Interviewer: The target is lysophospholipase-like protein 1: MAAVPSAVHLPRCVVSPTGRHSASLIFLHGSGHSGQGQREWIKHVLNQDLTFQHIKIIYPTAPSRPYTPLKGGLSNVWFDRFKISMDCPEHLESIDSMCQVLSGLIDEEVKTGIQKSRILIGGFSMGGCMAMHLAYRSHPDVAGVFVLSGFLNKASVVYQDLQQGGRMLPELFQCHGSADNLVLHAWGKETNSKLKSLGVSTTFHSLPNLNHELNKTELEKLKSWILTRLPGETDGQSE

The starting binder is a nanobody: EVQLVESGGGVVQPGGSLRLSCVASRIIFSTFQFAWYRQTPGNQRDWLATINFKDITSYADSVKGRFTVSRDNAKNTVYLQMNSLRPEDTALYYCRDIITGYWGQGTLVTVSS

Structure prediction before any mutation:
Amino acid sequence: MAAVPSAVHLPRCVVSPTGRHSASLIFLHGSGHSGQGQREWIKHVLNQDLTFQHIKIIYPTAPSRPYTPLKGGLSNVWFDRFKISMDCPEHLESIDSMCQVLSGLIDEEVKTGIQKSRILIGGFSMGGCMAMHLAYRSHPDVAGVFVLSGFLNKASVVYQDLQQGGRMLPELFQCHGSADNLVLHAWGKETNSKLKSLGVSTTFHSLPNLNHELNKTELEKLKSWILTRLPGETDGQSE
Amino acid sequence: EVQLVESGGGVVQPGGSLRLSCVASRIIFSTFQFAWYRQTPGNQRDWLATINFKDITSYADSVKGRFTVSRDNAKNTVYLQMNSLRPEDTALYYCRDIITGYWGQGTLVTVSS
Repeated sequence: MAAVPSAVHLPRCVVSPTGRHSASLIFLHGSGHSGQGQREWIKHVLNQDLTFQHIKIIYPTAPSRPYTPLKGGLSNVWFDRFKISMDCPEHLESIDSMCQVLSGLIDEEVKTGIQKSRILIGGFSMGGCMAMHLAYRSHPDVAGVFVLSGFLNKASVVYQDLQQGGRMLPELFQCHGSADNLVLHAWGKETNSKLKSLGVSTTFHSLPNLNHELNKTELEKLKSWILTRLPGETDGQSE
Repeated sequence: EVQLVESGGGVVQPGGSLRLSCVASRIIFSTFQFAWYRQTPGNQRDWLATINFKDITSYADSVKGRFTVSRDNAKNTVYLQMNSLRPEDTALYYCRDIITGYWGQGTLVTVSS
């Protein structure tokens, strides 16, 4: 139930760069959504796709599987969890299984000629949590991590792995709505503070009166940050 | 912001049927996942049914075979068809947007006997 078969090939929606492909970004959706859904939501908020001259954007879709917070009801989720709360253990078996699947997606990008230092990983809600596991535990050489309205459990294995110390870690860009009543703002803030204390270079944007949702302000901040982490071939000046 | 409005509740005799509706606004309805819950006084909200963007459905054992969730993307509406109603189905019924976690205000169903 918790594990995803290792041979799973995730469906994906792709937004191509408008020019030469030299970087890639993996955007992970929240619980119950889809890659196409994540893309369409962003397009609705921005009135256009999130698009760049040099960056391919990949929106994979999580497998449909029983989800414990829905009493076993099927949902597109990256991993299972016991409840939506900081104060419980992680369902590590399903998280580790999905890390293996998503590492395959990263490896595919590398095989096309994109170095890991030119790949960003991030997501919304559960997708942000999955991105932090994937980057900090398995791919510390990626260009950065972004998290929109996401959190880590207090006992997260991410913190245990980072306590070993001594290596460069990808920068974290994080946004969280102050009015979020599903994933409390304090949970996102605590996650950011803990990662900072463990050596991650972090940014945290509190978005006034935003619930568990996307808005234009946060996506424009995200777009600017993406360009700082993945500049164009001539540091963005030729585009 | 997301807004969900349930309707269709009422009083019905045991064995009867009702169809609940939930109209959603300010979301990309066709890509979202929705669920129905119910709540009796003094208890937590109980999950009943879920429908995803591809119309794949799941049901709690207590309602499987009697309740059917469906959606109409053209009307931004999720439905709960409730058949063979029992007195223990009396509750306040809520729809929920699973992506954002928003709840509707609920619609009351009373099965009188």

Where do they meet?

Designer: Everything said here about structures and binding comes from computed models, not measurements. Numbering is sequential along each chain, with no antibody scheme. The binder's CDR1 lies by target Gly32, His33 and the helix from Gly37 to His44. CDR2 and framework Trp47 meet the target's stretch from Leu70 to Asn76, while CDR3 reaches target His33, Trp41 and the loop from Asn211 to Glu213.

Interviewer: What does p.Thr100Asn do in the binder's CDR3?

Designer: It is computed to be favorable, and this design becomes the current lead. Threonine rests against target Trp41 and His212. Asparagine keeps the Trp41 contact and hydrogen-bonds to the His212 backbone. That bond may outweigh the loss of binder Phe32's contact with target Trp41 and binder Asp46's salt bridge to target Lys71.

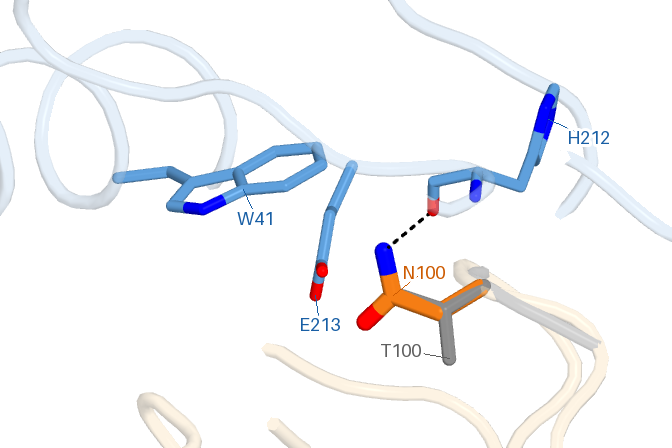
The change p.Thr100Asn, with the old side chain gray, the new one orange, and target Trp41, His212 and Glu213 blue. Each close-up shows one of several predicted models, with close polar atoms joined by dashes; only those that persist from model to model count as bonds in the text.

Interviewer: And p.Asn100Asp?

Designer: That is a large predicted loss, and the binder can no longer be placed reliably. Aspartate lacks the amide that probably donates the hydrogen bond to target His212, and its charge may repel target Glu213.

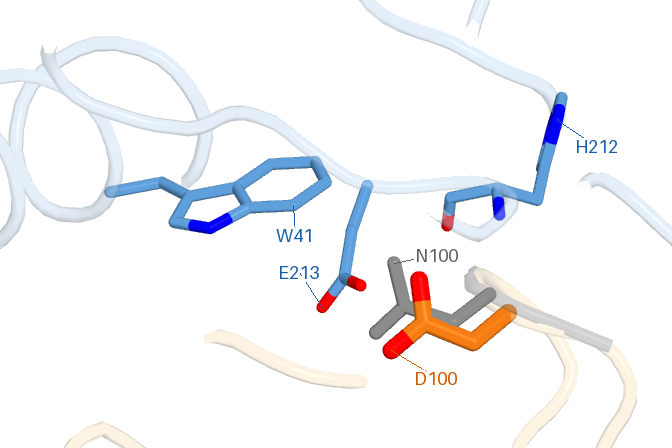
The change p.Asn100Asp beside target Trp41, His212 and Glu213.

Interviewer: What about p.Asn52Ile in CDR2?

Designer: It is computed to be strongly unfavorable. Asparagine only grazes target Asn76, yet isoleucine leaves no convincing complex. The spot may need a polar group, but so slight a contact doesn't explain the size of the effect.

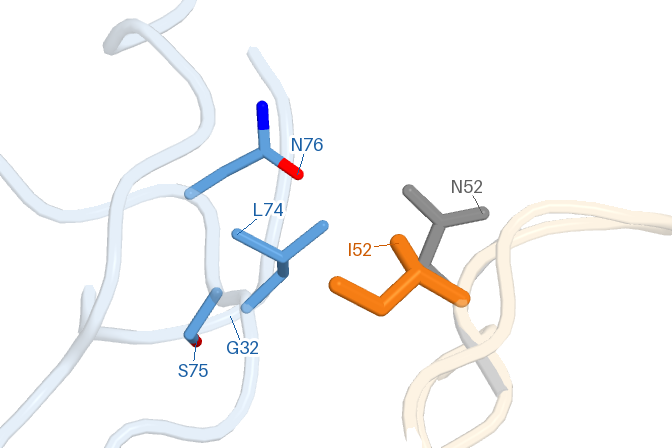
The change p.Asn52Ile, overlaid on the earlier pose near target Leu74, Ser75 and Asn76.

Interviewer: How does p.Thr31Pro fare in CDR1?

Designer: The modelled interaction gets much weaker. Threonine hydrogen-bonds to target His33 and lies against Gly37 and Glu40, whereas the proline design has no dependable placement. Proline removes the hydroxyl and constrains the backbone, and either could matter.

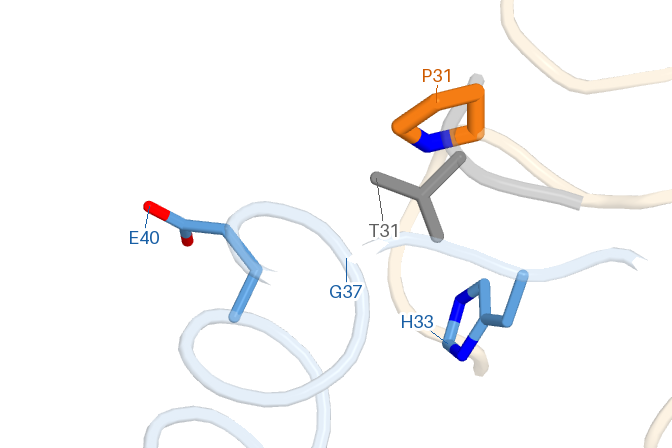
The change p.Thr31Pro with target His33, Gly37 and Glu40.

Interviewer: And next door, p.Phe32Tyr?

Designer: A predicted gain, so it joins Asn100 in the current lead. The contacts don't explain it. Phenylalanine sits against target His33, which tyrosine only brushes. Binder Ile28 loses target Trp41 and His44, binder Ile99 also loses Trp41, and binder Glu1 approaches the like charge of target Glu213.

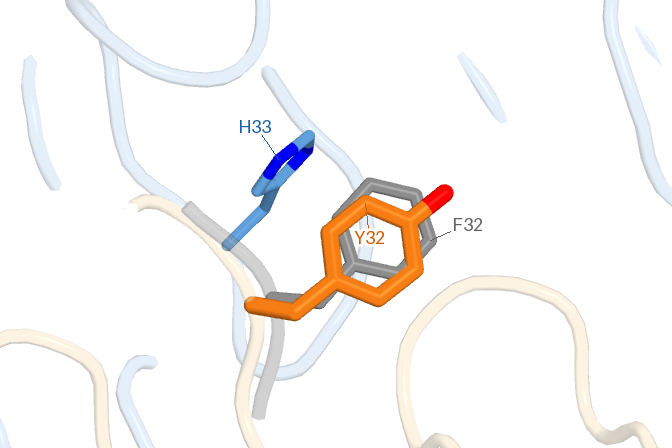
The change p.Phe32Tyr next to target His33.

Interviewer: What happens with p.Asn100Tyr?

Designer: There is a large predicted loss. Asparagine bonds to the backbone of target His212, while tyrosine yields no trustworthy arrangement. Its ring is probably too bulky to put a hydrogen-bond donor in the same place.

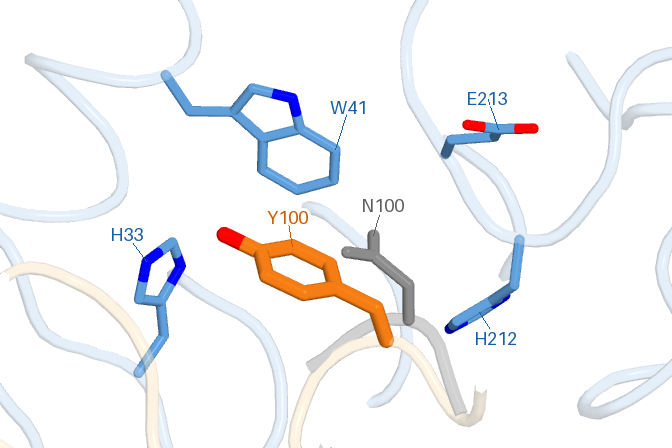
The change p.Asn100Tyr, overlaid on the earlier pose near target His33, Trp41, His212 and Glu213.

Interviewer: And p.Ser58Arg in CDR2?

Designer: The modelled interaction gets weaker. Serine nestles against target Gly73 and Leu74 and hydrogen-bonds to the Leu74 backbone. Arginine bonds to the backbone of target Lys71 instead, lying along Gly72 and Gly73. Binder Ile98 gains target Leu70, but binder Phe53 loses target Ser34. A short side chain seems to fit this strand better.

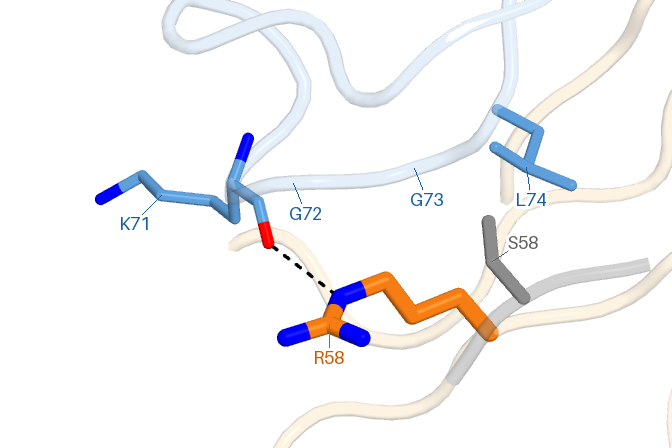
The change p.Ser58Arg along target Lys71, Gly72, Gly73 and Leu74.

Interviewer: What does p.Tyr102Leu do in CDR3?

Designer: The prediction is essentially unchanged, so tyrosine stays. It contacts target Asn211 and Glu213 and hydrogen-bonds to the latter, whereas leucine just skims Asn211. Binder Ile99 regains target Trp41, which may compensate, or the tyrosine's contacts may simply add little.

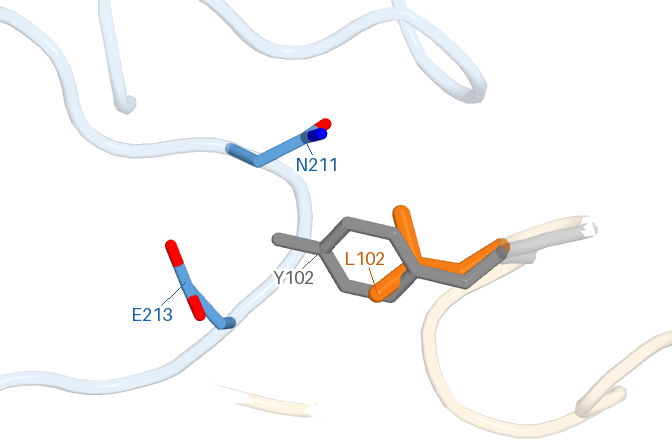
The change p.Tyr102Leu beside target Asn211 and Glu213.

Interviewer: And p.Ile99Asn, in the same loop?

Designer: It is computed to be highly unfavorable. Isoleucine covers target Gly32 and His33, and asparagine keeps only His33. Binder Tyr102 also loses its packing against target Glu213, although CDR1 picks up contacts with target His33 and His44. Position 99 appears to need nonpolar bulk.

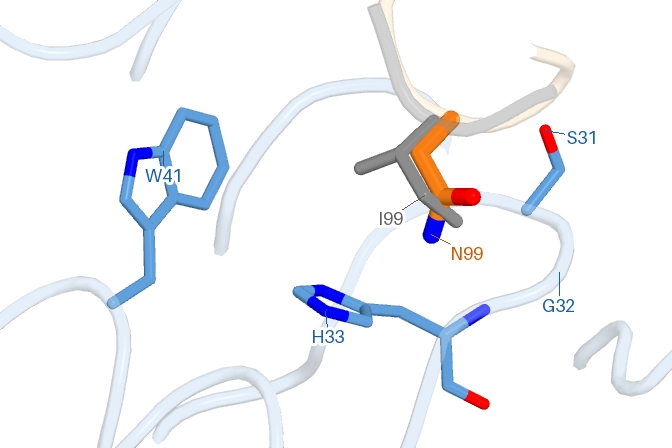
The change p.Ile99Asn among target Ser31, Gly32, His33 and Trp41.

Interviewer: What about p.Thr31Ile?

Designer: A large predicted loss follows. Isoleucine touches target Gly37 and Glu40, but without the hydroxyl it bonds to target His33 through backbone. Binder Gln33 loses its hydrogen bonds to target Leu74 and Ser75, and binder Phe53 leaves target Asn76. The larger side chain may shift its neighbors out of position.

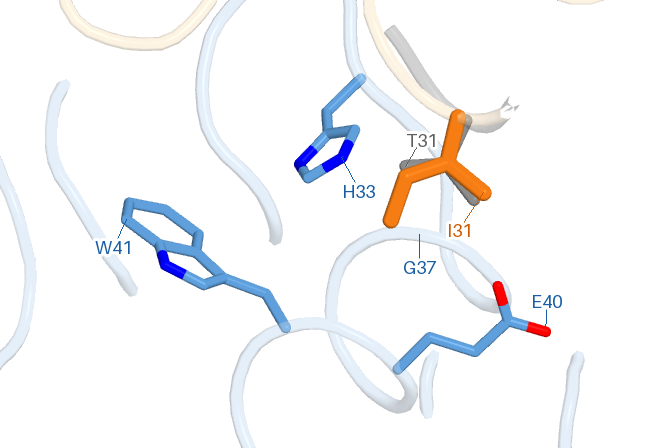
The change p.Thr31Ile with target His33, Gly37, Glu40 and Trp41.

Interviewer: How does p.Ile99Asp come out?

Designer: The modelled interaction gets far weaker, with no reliable placement to inspect. Putting a carboxylate where isoleucine meets target Gly32 and His33 would probably strip it of water. Together with the asparagine result, this suggests a hydrophobic preference.

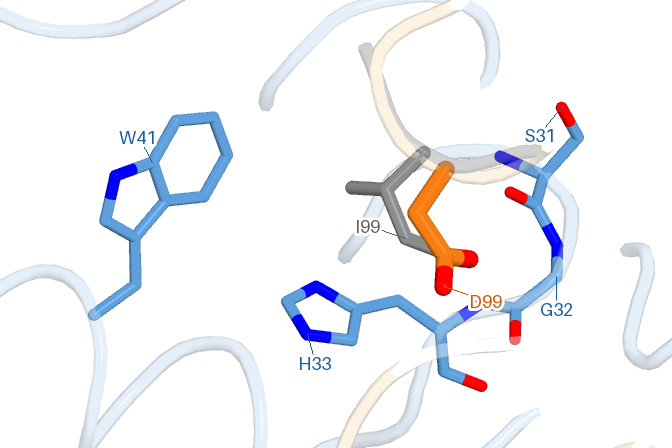
The change p.Ile99Asp, overlaid on the earlier pose near target Gly32, His33 and Trp41.

Interviewer: And its CDR3 neighbor, p.Ile98Leu?

Designer: It is computed to be neutral and isn't kept. Isoleucine lightly touches target Ser31, Gly32 and Leu70, while leucine settles against Leu70. Binder Glu1 also moves away from target Glu213, but together these differences bring no clear benefit.

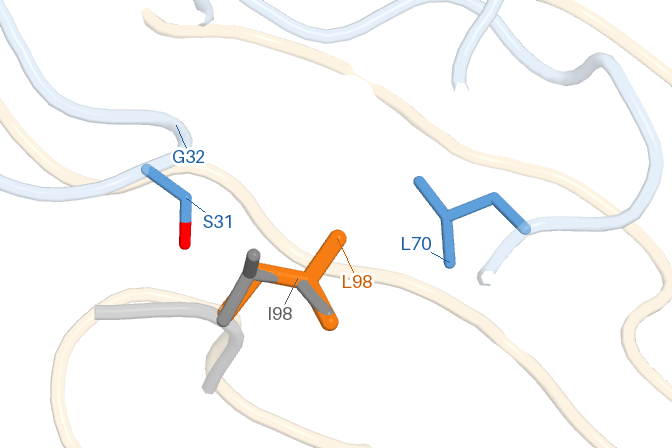
The change p.Ile98Leu near target Ser31, Gly32 and Leu70.

Interviewer: What does p.Asn100Ile give?

Designer: A steep predicted loss, leaving the binder's position uncertain. Isoleucine is fairly close to asparagine in size, but its side chain cannot hydrogen-bond to the backbone of target His212, which is a plausible cause.

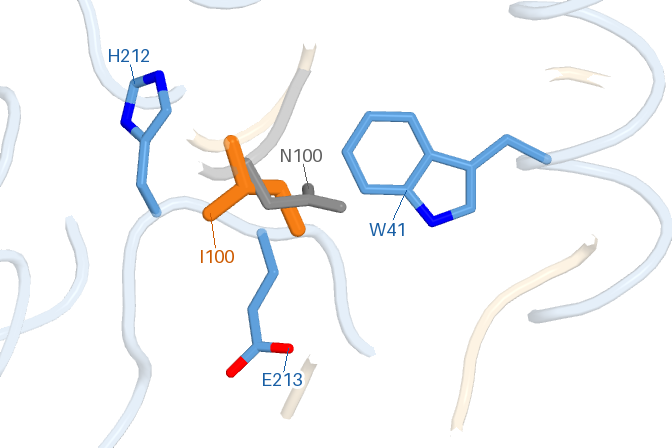
The change p.Asn100Ile beside target Trp41, His212 and Glu213.

Interviewer: And p.Ile98Val?

Designer: The modelled interaction stays about level, and isoleucine remains. Valine still brushes target Ser31 and Gly32 but no longer reaches Leu70. Hydrogen bonds from binder Thr31 to target His33 and from binder Gln33 to target Leu74 also disappear, so neither seems indispensable.

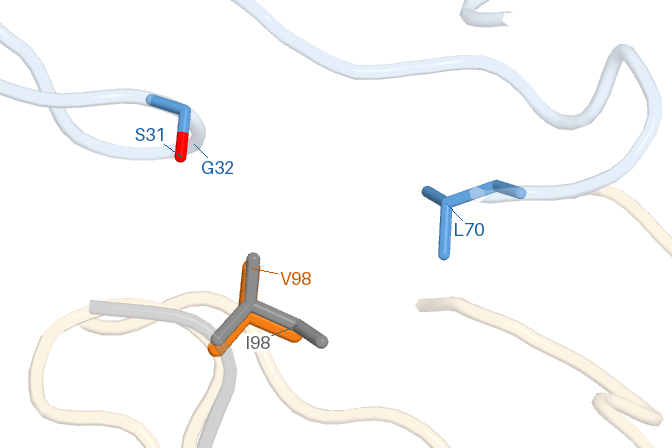
The change p.Ile98Val near target Ser31, Gly32 and Leu70.

Interviewer: What about p.Phe53Arg in CDR2?

Designer: That design is computed to be unfavorable. Phenylalanine lies against target Ser34 and Asn76, and arginine keeps only Ser34. A flat ring probably covers this surface better than a flexible, charged chain.

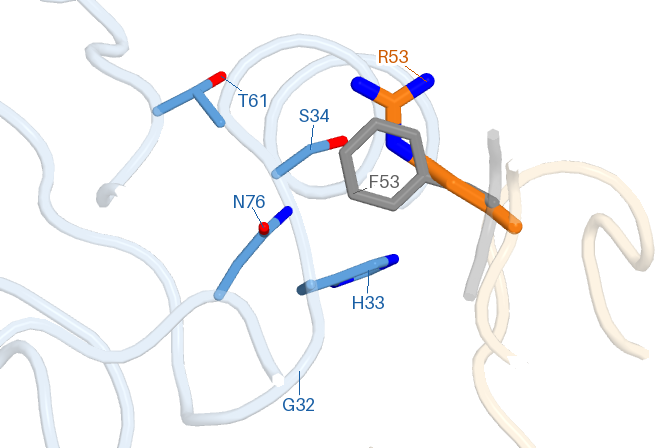
The change p.Phe53Arg among target His33, Ser34, Thr61 and Asn76.

Interviewer: How does p.Asn100Met fare?

Designer: It brings a predicted loss. Methionine trades the backbone bond to target His212 for packing against target Trp41, His212 and Glu213. Binder Ile28 and Ile99 gain contacts with the target helix, but binder Thr31 loses its bond to target His33, and binder Tyr102 its packing against Glu213. Flexibility may let methionine fit, yet the added surface apparently doesn't replace the amide.

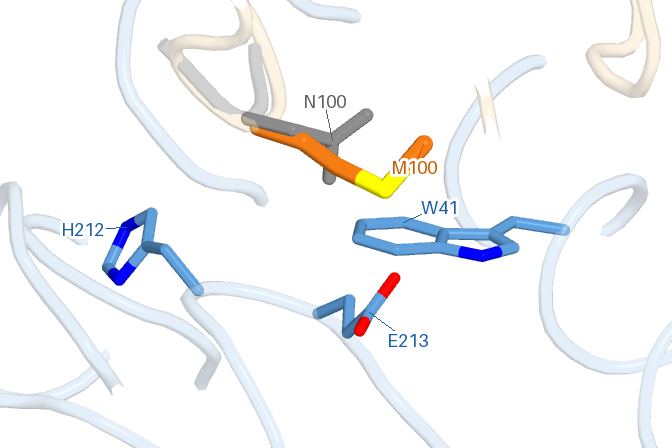
The change p.Asn100Met with target Trp41, His212 and Glu213.

Interviewer: And p.Ser58Leu?

Designer: The modelled interaction gets much weaker, and no credible complex emerges. Leucine lacks the hydroxyl that likely makes serine's bond to the backbone of target Leu74. It may also crowd target Gly73 and, unlike arginine, offers no polar group for an alternative bond.

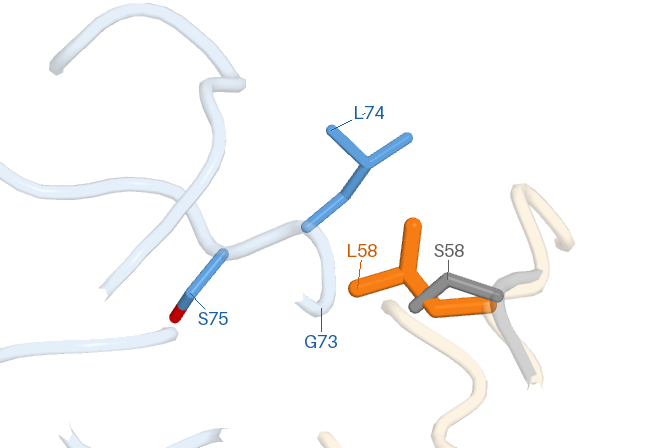
The change p.Ser58Leu, overlaid on the earlier pose near target Gly73, Leu74 and Ser75.

Interviewer: Which design comes out best overall?

Designer: The one carrying p.Thr100Asn/p.Phe32Tyr, a large predicted gain over the start, with a confidently modelled interface. Its sequence is: EVQLVESGGGVVQPGGSLRLSCVASRIIFSTYQFAWYRQTPGNQRDWLATINFKDITSYADSVKGRFTVSRDNAKNTVYLQMNSLRPEDTALYYCRDIINGYWGQGTLVTVSS

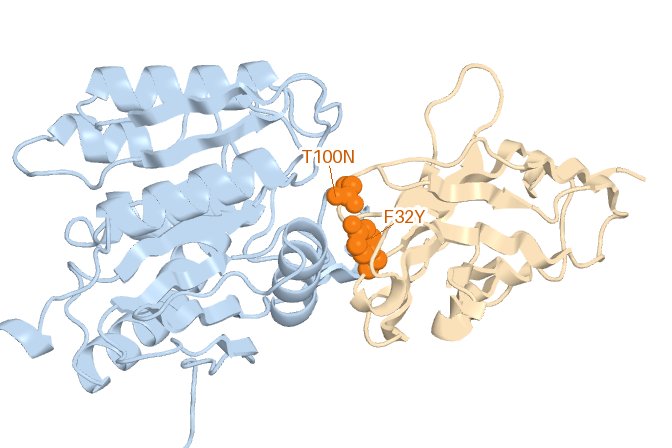
The whole final complex, with the target pale blue, the binder pale orange, and binder Tyr32 and Asn100 as orange spheres.

Interviewer: So what does this target want from a binder?

Designer: The predictions favor compact, neutral polar side chains facing its exposed backbone: binder Asn100 at target His212, and binder Ser58 at target Leu74. They also favor binder Thr31 beside target His33, and binder Asn52, which hydrogen-bonds to target Asn76 in the final model. Around these, they prefer hydrophobic binder Ile99 over target Gly32 and His33, and aromatic binder Phe53 over target Ser34 and Asn76. Tyrosine is preferred to phenylalanine at binder position 32, for unclear reasons.

Binder Gln33 and Trp47 also line the interface, though no design varies them. Binder position 98 tolerates leucine or valine, and 102 tolerates leucine. In the binder, the predictions argue against negative charge, a large ring or nonpolar side chains at 100, polar or acidic ones at 99, extra bulk at 58, arginine at 53, isoleucine at 52, and proline or isoleucine at 31.